# Side-chain swaps in a nanobody against HisIE

The target is histidine biosynthesis bifunctional protein HisIE: MTGEPRPEFSRGLVPAIAQDAETGEVLMLAYQDEEAWDRTLATGRAWFHSRSRGLWQKGATSGNVLDIVEVRLDCDRDTVLLRVRPAGPTCHTGARSCFDVGGTIRRS

The starting nanobody, numbered sequentially along its chain, is: EVQLVESGGGLVQPGGSLRLSCAASDYIGSLLMTGWYRQAPGKGREFVAAIASNGKTYYADSVKGRFTISRDNSKNTVYLQMNSLRAEDTAVYYCAAIKFWGTIPIYWGQGTQVTVSS

Computed backbone of the complex, before any changes:
Amino acid sequence: MTGEPRPEFSRGLVPAIAQDAETGEVLMLAYQDEEAWDRTLATGRAWFHSRSRGLWQKGATSGNVLDIVEVRLDCDRDTVLLRVRPAGPTCHTGARSCFDVGGTIRRS
Amino acid sequence: EVQLVESGGGLVQPGGSLRLSCAASDYIGSLLMTGWYRQAPGKGREFVAAIASNGKTYYADSVKGRFTISRDNSKNTVYLQMNSLRAEDTAVYYCAAIKFWGTIPIYWGQGTQVTVSS
């Protein structure tokens, strides 16, 4: 892959995974357009785009921002991994991870 | 390594204008992102404006409509035109750049003081 490390936005929004850089825990998944990606790089804070909200910064109102430690792209650059330091609970429910509240089915 | 030198800061009255310049040691067309950040006394450094390699521009809500970032590739310089200045714009303004490759390396200038007071 040559050129700038930019996600492939030609097919629309790109999924972005937020992972706690210290624990490795997956905190949430949301989406980015080119503006959200550029603002994430420029501000050092996670920005996303959703069809219902448009552009938004995670934690802008609550203070539970995701501070960027590292940004990675997958092999075809159609998924973003945001390695972050969360300032507080990531989920709007108050949970640390959004994957803590949707239900869990365990095997063994 | 990217070296960045800011200029154009100073003292100005509310409602006035200043233009900041940031000269870069590397060709600015090869930088992923170049931007302006500011730090008021006792506060953290905050995003002001940025221009991406493809020319798209982004602004903090607090400055949108009043500030304009631009670049001149022939002069290897990024500018911040600041209009309708307010007392809350008083800060040290830093130019910063992101170059590709590896963990996001951010290069910072030394800063230039902007003071808005009557």

All structures and outcomes here come from prediction, and no affinity has been measured.

## Design 1

Ala50→Gln/Tyr58→Asp, both in the nanobody's CDR2, scores far below the starting design and yields no reliable model of the complex. Ala50 only grazes target Ala42, but Tyr58 lies along a target helix at Glu35, Asp38 and Arg39, hydrogen-bonding to Asp38. Aspartate probably fits poorly because it replaces that broad ring with a negative charge beside acidic residues.

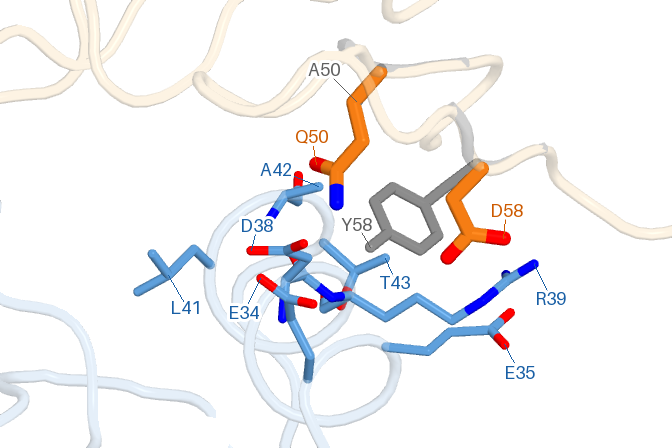
Tyr58→Asp/Ala50→Gln overlaid on the earlier pose near target Glu35, Asp38, Arg39 and Ala42, with old side chains gray, new ones orange and target residues blue. These views use one predicted model apiece and draw its polar contacts as dashes; only those that persist from model to model count as bonds in the text.

## Design 2

Asn54→Asp/Trp101→Asn ranks lower than the working design, still the starting sequence, and its pose is uncertain. Asn54 in CDR2 hydrogen-bonds to target Glu34, which aspartate would be expected to repel. Trp101 in CDR3 merely brushes target Gly3, though its share in the loss cannot be separated.

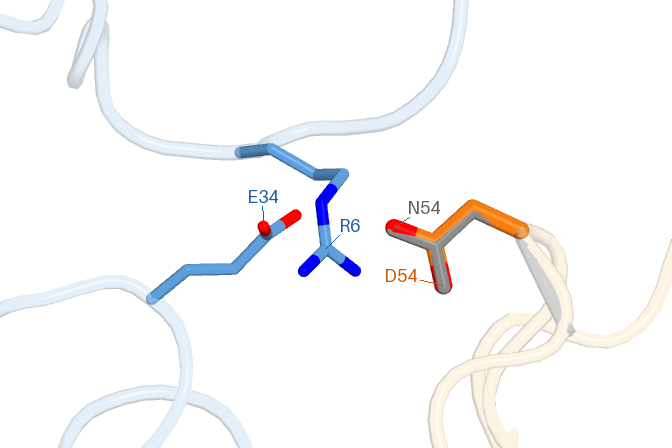
Asn54→Asp overlaid on the earlier pose beside target Arg6 and Glu34.

## Design 3

Asn54→Ser/Phe100→Tyr underperforms badly in silico, with no dependable pose. Serine may be too short to reach target Glu34, while tyrosine adds a hydroxyl to the CDR3 ring resting on target Glu4 and Pro5. These modest changes do not readily explain so large a drop.

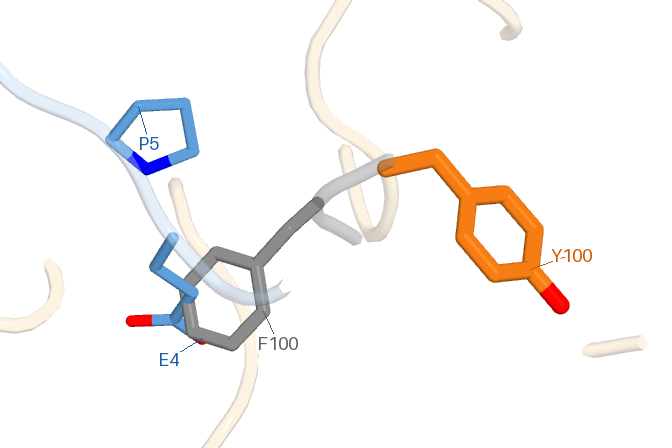
Phe100→Tyr beside target Glu4 and Pro5.

## Design 4

Leu31→Asn/Tyr58→His is predicted to be very harmful, leaving the binding mode unresolved. Leu31 in CDR1 has no lasting contact with the target, so suspicion falls on position 58. Histidine is aromatic, but may lack tyrosine's reach along the helix.

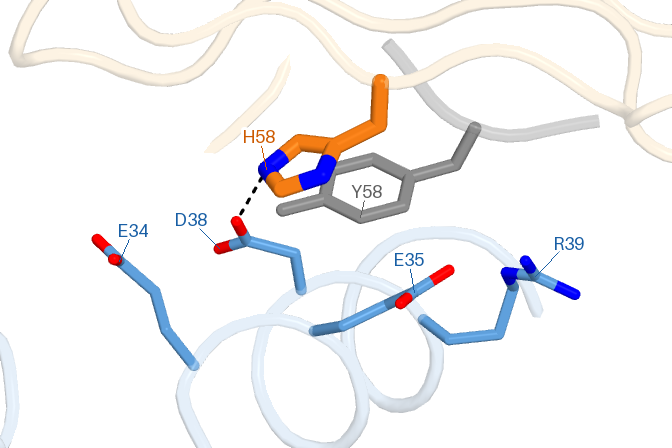
Tyr58→His near target Glu34, Glu35, Asp38 and Arg39.

## Design 5

Leu32→Pro/Asn54→Asp ranks far lower, again without a trustworthy pose. Leu32 in CDR1 sits against target Glu4 and Leu41, and proline both shortens that side chain and constrains the loop. Asp54 again brings like charges together at target Glu34.

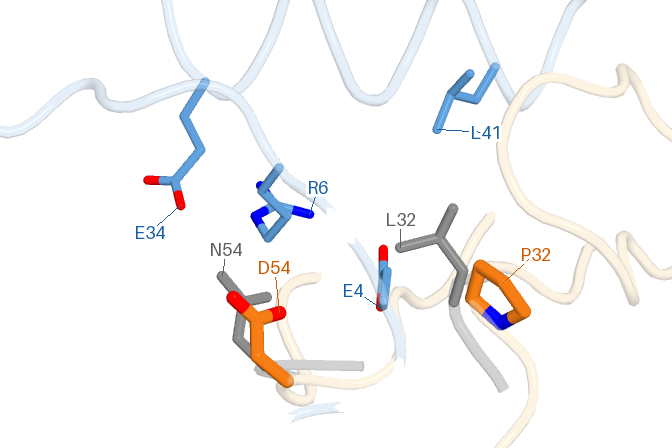
Leu32→Pro/Asn54→Asp with target Glu4, Arg6, Glu34 and Leu41.

## Design 6

Ala52→Leu/Trp101→Ser scores above the start and becomes the working design. In CDR2, Ala52 hardly reaches target Asp38, whereas leucine covers both Asp38 and Ala42, plausibly filling spare room against the helix. Ser101 makes no steady contact.

The pose also shifts. Framework Tyr37 gains a hydrogen bond to the backbone of target Thr43, Ala50 settles on target Ala42, Leu32 trades target Leu41 for Pro5, and Met33 loosens from the helix. Either swap could contribute.

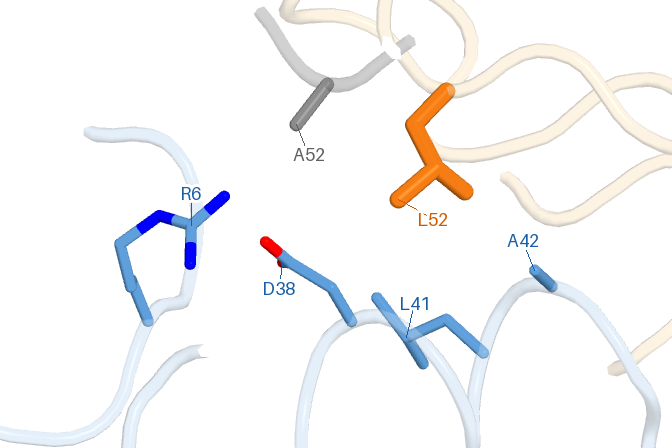
Ala52→Leu among target Arg6, Asp38, Leu41 and Ala42.

## Design 7

Leu52→Tyr/Asn54→Asp scores far below the new working design and cannot be placed reliably. Tyrosine may overfill the space that leucine occupies at target Asp38 and Ala42. Position 54 now skims target Arg6 and Asp38, so aspartate still has an acidic neighbor.

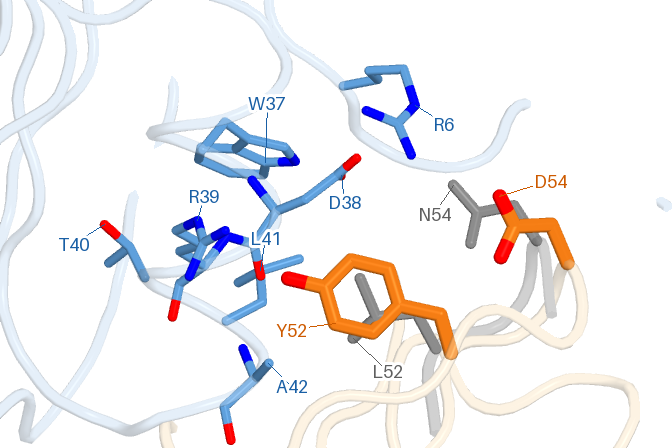
Leu52→Tyr/Asn54→Asp overlaid on the earlier pose near target Arg6, Asp38, Leu41 and Ala42.

## Design 8

With Ser53→Gly/Tyr58→Ala, the design ranks much lower and has no credible pose. Glycine removes the hydroxyl through which Ser53 bonds to target Glu4. Alanine removes a ring that now spans target Glu35, Asp38, Arg39 and Ala42 and hydrogen-bonds to Glu35. Both losses probably matter.

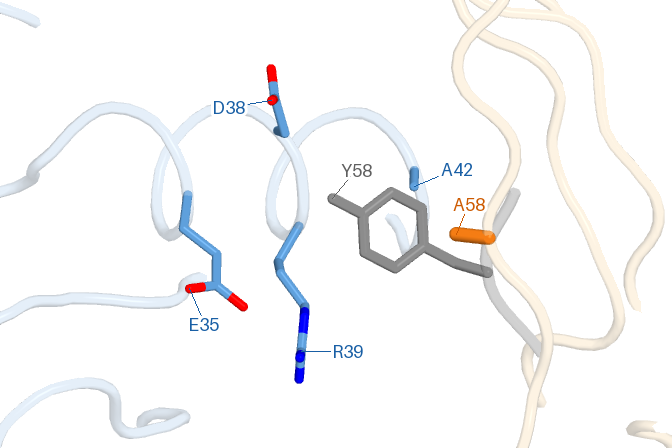
Tyr58→Ala facing target Glu35, Asp38, Arg39 and Ala42.

## Design 9

Ala50→Thr/Thr103→Met is predicted to be harmless but no improvement, so it is not kept. Thr50 adds a hydrogen bond to the backbone of target Ala42, and Met103 in CDR3 extends from target Glu70 to Arg72. Meanwhile Ile98 loses target Leu41. New contacts need not bring a net gain.

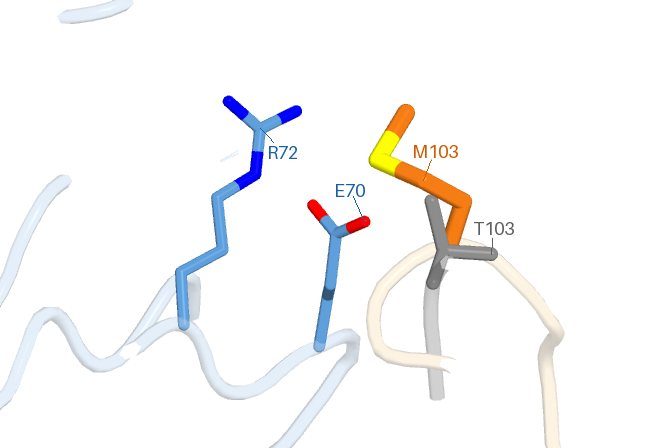
Thr103→Met at target Glu70 and Arg72, with the old binder overlaid on the new pose.

## Design 10

Met33→Gly/Ile104→Leu ranks level with the working design, which stays. Ile104 in CDR3 contacts target Val71. Leucine also reaches target Trp37, and backbone hydrogen bonds form from Leu104 to target Val71 and from Ile106 to target Val69, pairing the loop with a target strand. Glycine gives up Met33's faint contact with target Leu41 and Ala42, and its flexibility may offset any benefit.

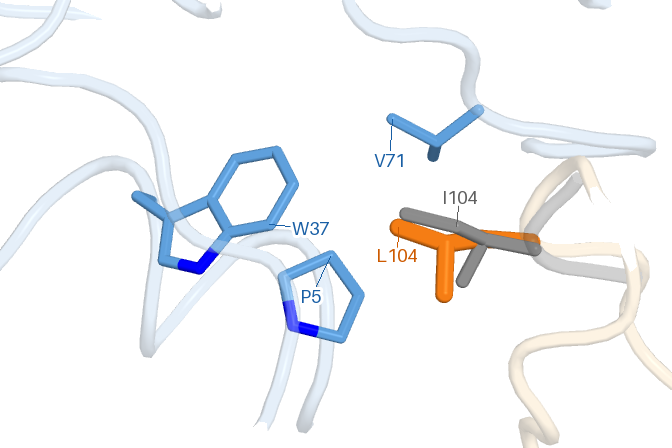
Ile104→Leu beside target Pro5, Trp37 and Val71.

## Design 11

Phe100→Tyr/Ile104→Leu outperforms the working design in silico and replaces it. Tyr100 rests on target Pro5, as phenylalanine does. Leu104 contacts target Pro5, Trp37 and Val71, and the backbone pairing with the strand reappears. Leucine, branching farther from the backbone than isoleucine, seems to suit this hydrophobic patch, although neither swap is tested alone.

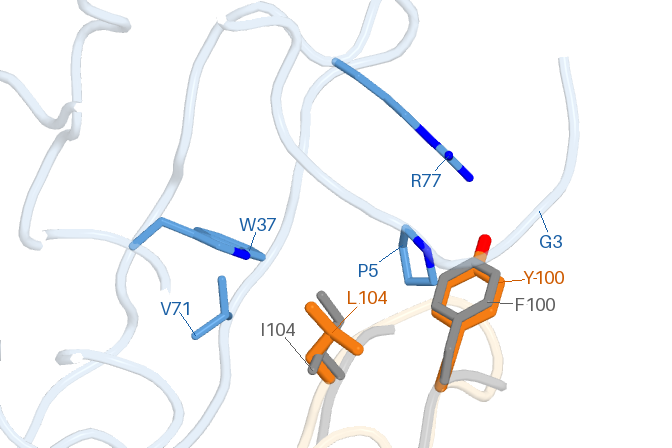
Ile104→Leu/Phe100→Tyr near target Pro5, Trp37, Val71 and Arg77.

## Design 12

Gly102→Asn/Thr103→Val is predicted to be harmful. Thr103 hydrogen-bonds to target Glu70 and leans on Arg72, while valine, lacking a hydroxyl, keeps only a nonpolar contact with Glu70. Neither residue at 102 holds a steady contact, but losing glycine could strain CDR3.

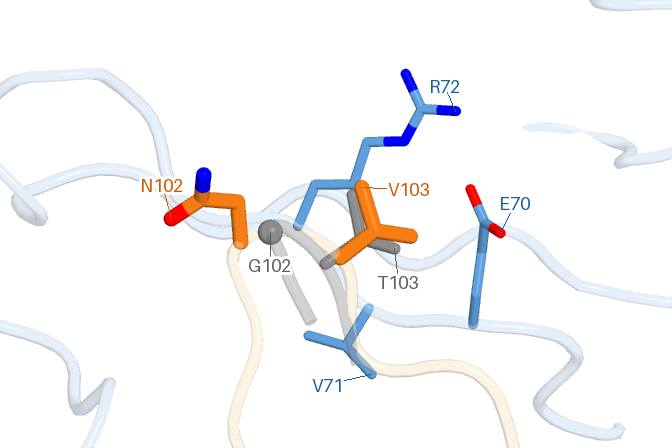
Thr103→Val/Gly102→Asn beside target Glu70, Val71 and Arg72.

## Design 13

Tyr58→Pro/Leu104→Ile ranks far lower, and its placement is unreliable. Proline removes the ring and hydroxyl from the target helix and may distort the nanobody's backbone. Isoleucine reverses the swap associated with reaching target Trp37, so both sides of the interface are disturbed.

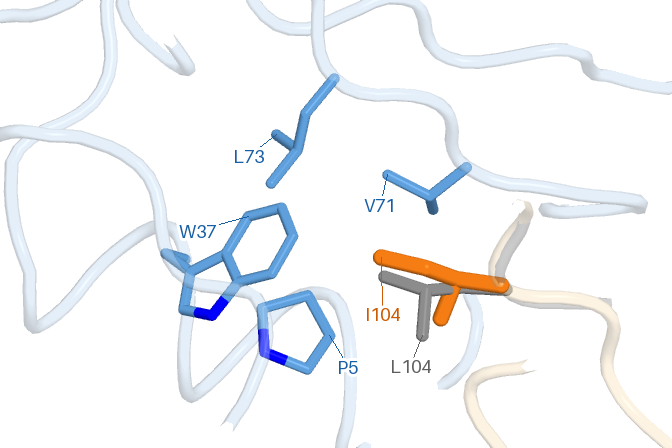
Leu104→Ile near target Pro5, Trp37, Val71 and Leu73.

## Design 14

Tyr58→Thr/Ile106→Asn underperforms by a wide margin, giving no convincing complex. Threonine has a hydroxyl but is probably too short to stand in for tyrosine at target Glu35. Asparagine puts a polar group where Ile106 meets hydrophobic target Ile68.

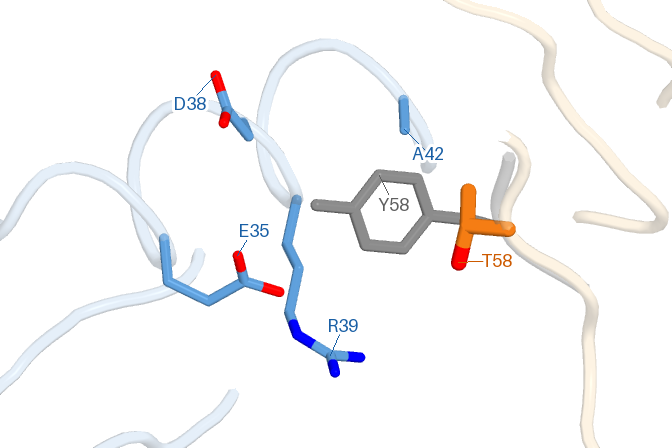
Tyr58→Thr overlaid on the earlier pose at target Glu35, Asp38, Arg39 and Ala42.

## Design 15

Asn54→Ser/Ile98→Phe is predicted to be helpful and is carried forward. In CDR3, Ile98 contacts target Leu41, while the larger phenylalanine bridges Leu41 on the helix and Ile68 on the strand. Ile106 moves from target Ile68 to Val69, and Leu104 loses target Pro5.

Ser54 gives up only a glancing contact with target Asp38, making Phe98 the likelier source of the gain. Both swaps from Design 3 are now present, so their effect appears to depend on the surrounding sequence and pose.

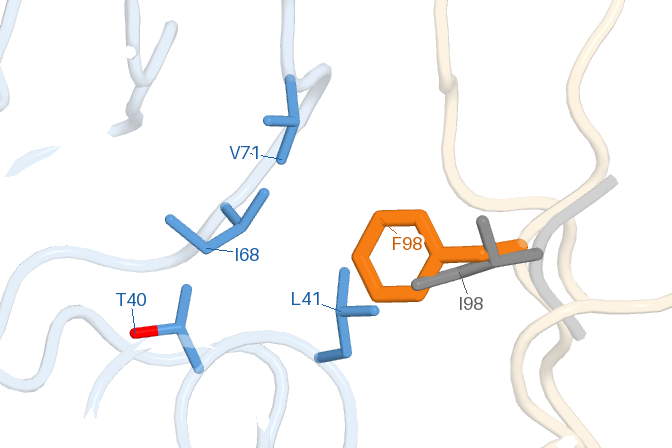
Ile98→Phe among target Thr40, Leu41, Ile68 and Val71.

## Design 16

Leu52→Val/Ile106→Leu scores below this working design. Of Leu52's partners, target Asp38, Leu41 and Ala42, the shorter valine keeps only Ala42. Nearby, Lys56 loses its salt bridge to target Asp38 and Tyr58 its hydrogen bond to target Glu35. Leu106 retains the backbone bond to target Val69 but loses the side-chain contact. Both swaps seem to loosen the fit.

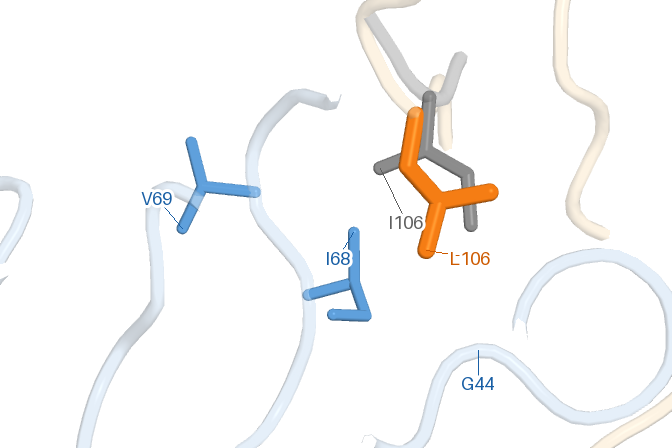
Ile106→Leu near target Gly44, Ile68 and Val69.

## Design 17

Gly102→Asn/Thr103→Val, applied to the current working design, ranks far lower. Valine again forfeits the hydrogen bond to target Glu70, this time contacting only Arg72. Asn102 brushes target Val71, Arg72, Leu73 and Arg77 without gaining a firm hold.

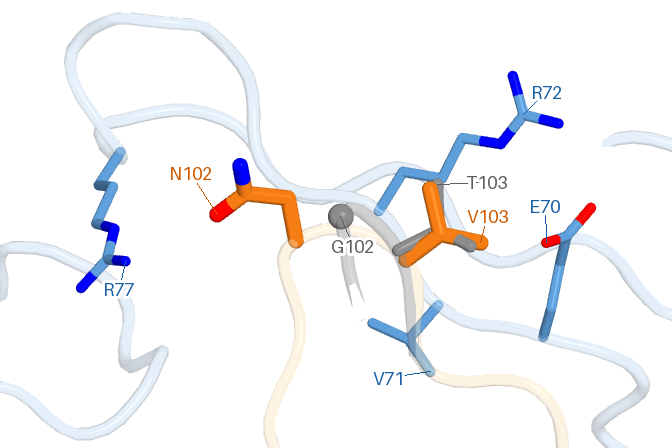
Thr103→Val/Gly102→Asn with target Glu70, Val71, Arg72 and Arg77.

## Design 18

Gly29→Ser/Thr103→Val scores about the same as the working design and is not adopted. Position 29 in CDR1 makes no steady contact before or after. Val103 lies against target Glu70 and Arg72 without the hydrogen bond, which therefore looks dispensable. Unless Ser29 compensates, this points to Asn102 as the main problem in Designs 12 and 17.

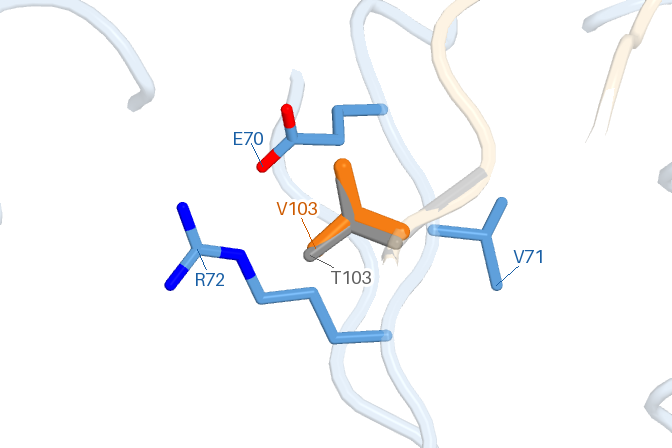
Thr103→Val beside target Glu70, Val71 and Arg72.

## Design 19

Tyr58→Lys/Leu104→Lys is predicted to be strongly harmful, and no dependable pose emerges. Lysine might complement the target helix's acidic residues, but it lacks tyrosine's flat surface. At 104 it brings a charge to hydrophobic target Trp37 and Val71, where burial is likely to be costly.

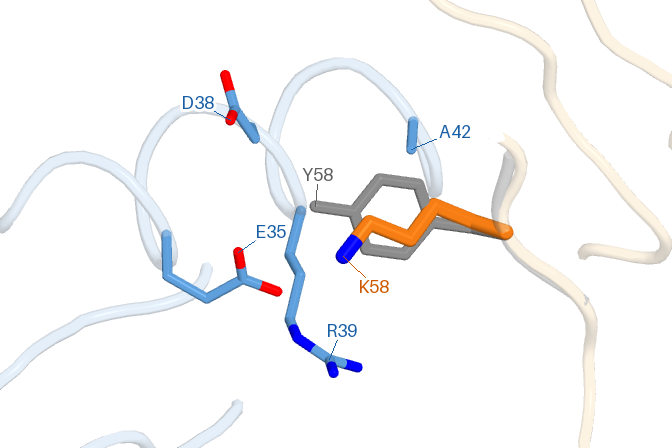
Tyr58→Lys overlaid on the earlier pose at target Glu35, Asp38, Arg39 and Ala42.

## What the predictions favor

Design 15 is the best overall, ranking far above the start with a confidently modelled interface. It carries Ala52→Leu/Asn54→Ser/Ile98→Phe/Phe100→Tyr/Trp101→Ser/Ile104→Leu.

Its sequence is: EVQLVESGGGLVQPGGSLRLSCAASDYIGSLLMTGWYRQAPGKGREFVAAILSSGKTYYADSVKGRFTISRDNSKNTVYLQMNSLRAEDTAVYYCAAFKYSGTLPIYWGQGTQVTVSS

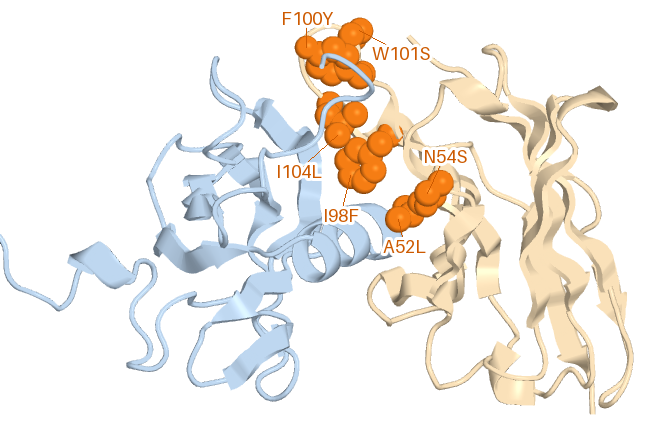
The final complex, with the target pale blue, the nanobody pale orange and side chains that differ from the start as orange spheres.

Along the target helix, the predictions favor a mid-sized hydrophobic residue, Leu52, over target Asp38, Leu41 and Ala42, with Tyr58 beside it. Every design replacing Tyr58 ranks far lower, though each carries a second swap. Lys56 complements target Glu35 and Asp38, and framework Tyr37 bonds to the target backbone from Ala42 to Gly44, with Phe47 alongside.

Along the target strand, they favor hydrophobic CDR3 side chains: Phe98 between target Leu41 and Ile68, Leu104 against target Trp37 and Val71, and Ile106 at target Val69, the last two also pairing through the backbone. Near the target's N terminus, Leu32 and Tyr100 cover target Pro5, and Ser53 bonds to target Glu4.

Position 103 accepts threonine, methionine or valine, while 102 seems best left as glycine. As far as paired swaps can show, the things to avoid are aspartate at 54, a smaller or much bulkier residue at 52, loss of Tyr58, and charged or polar side chains at 104 and 106.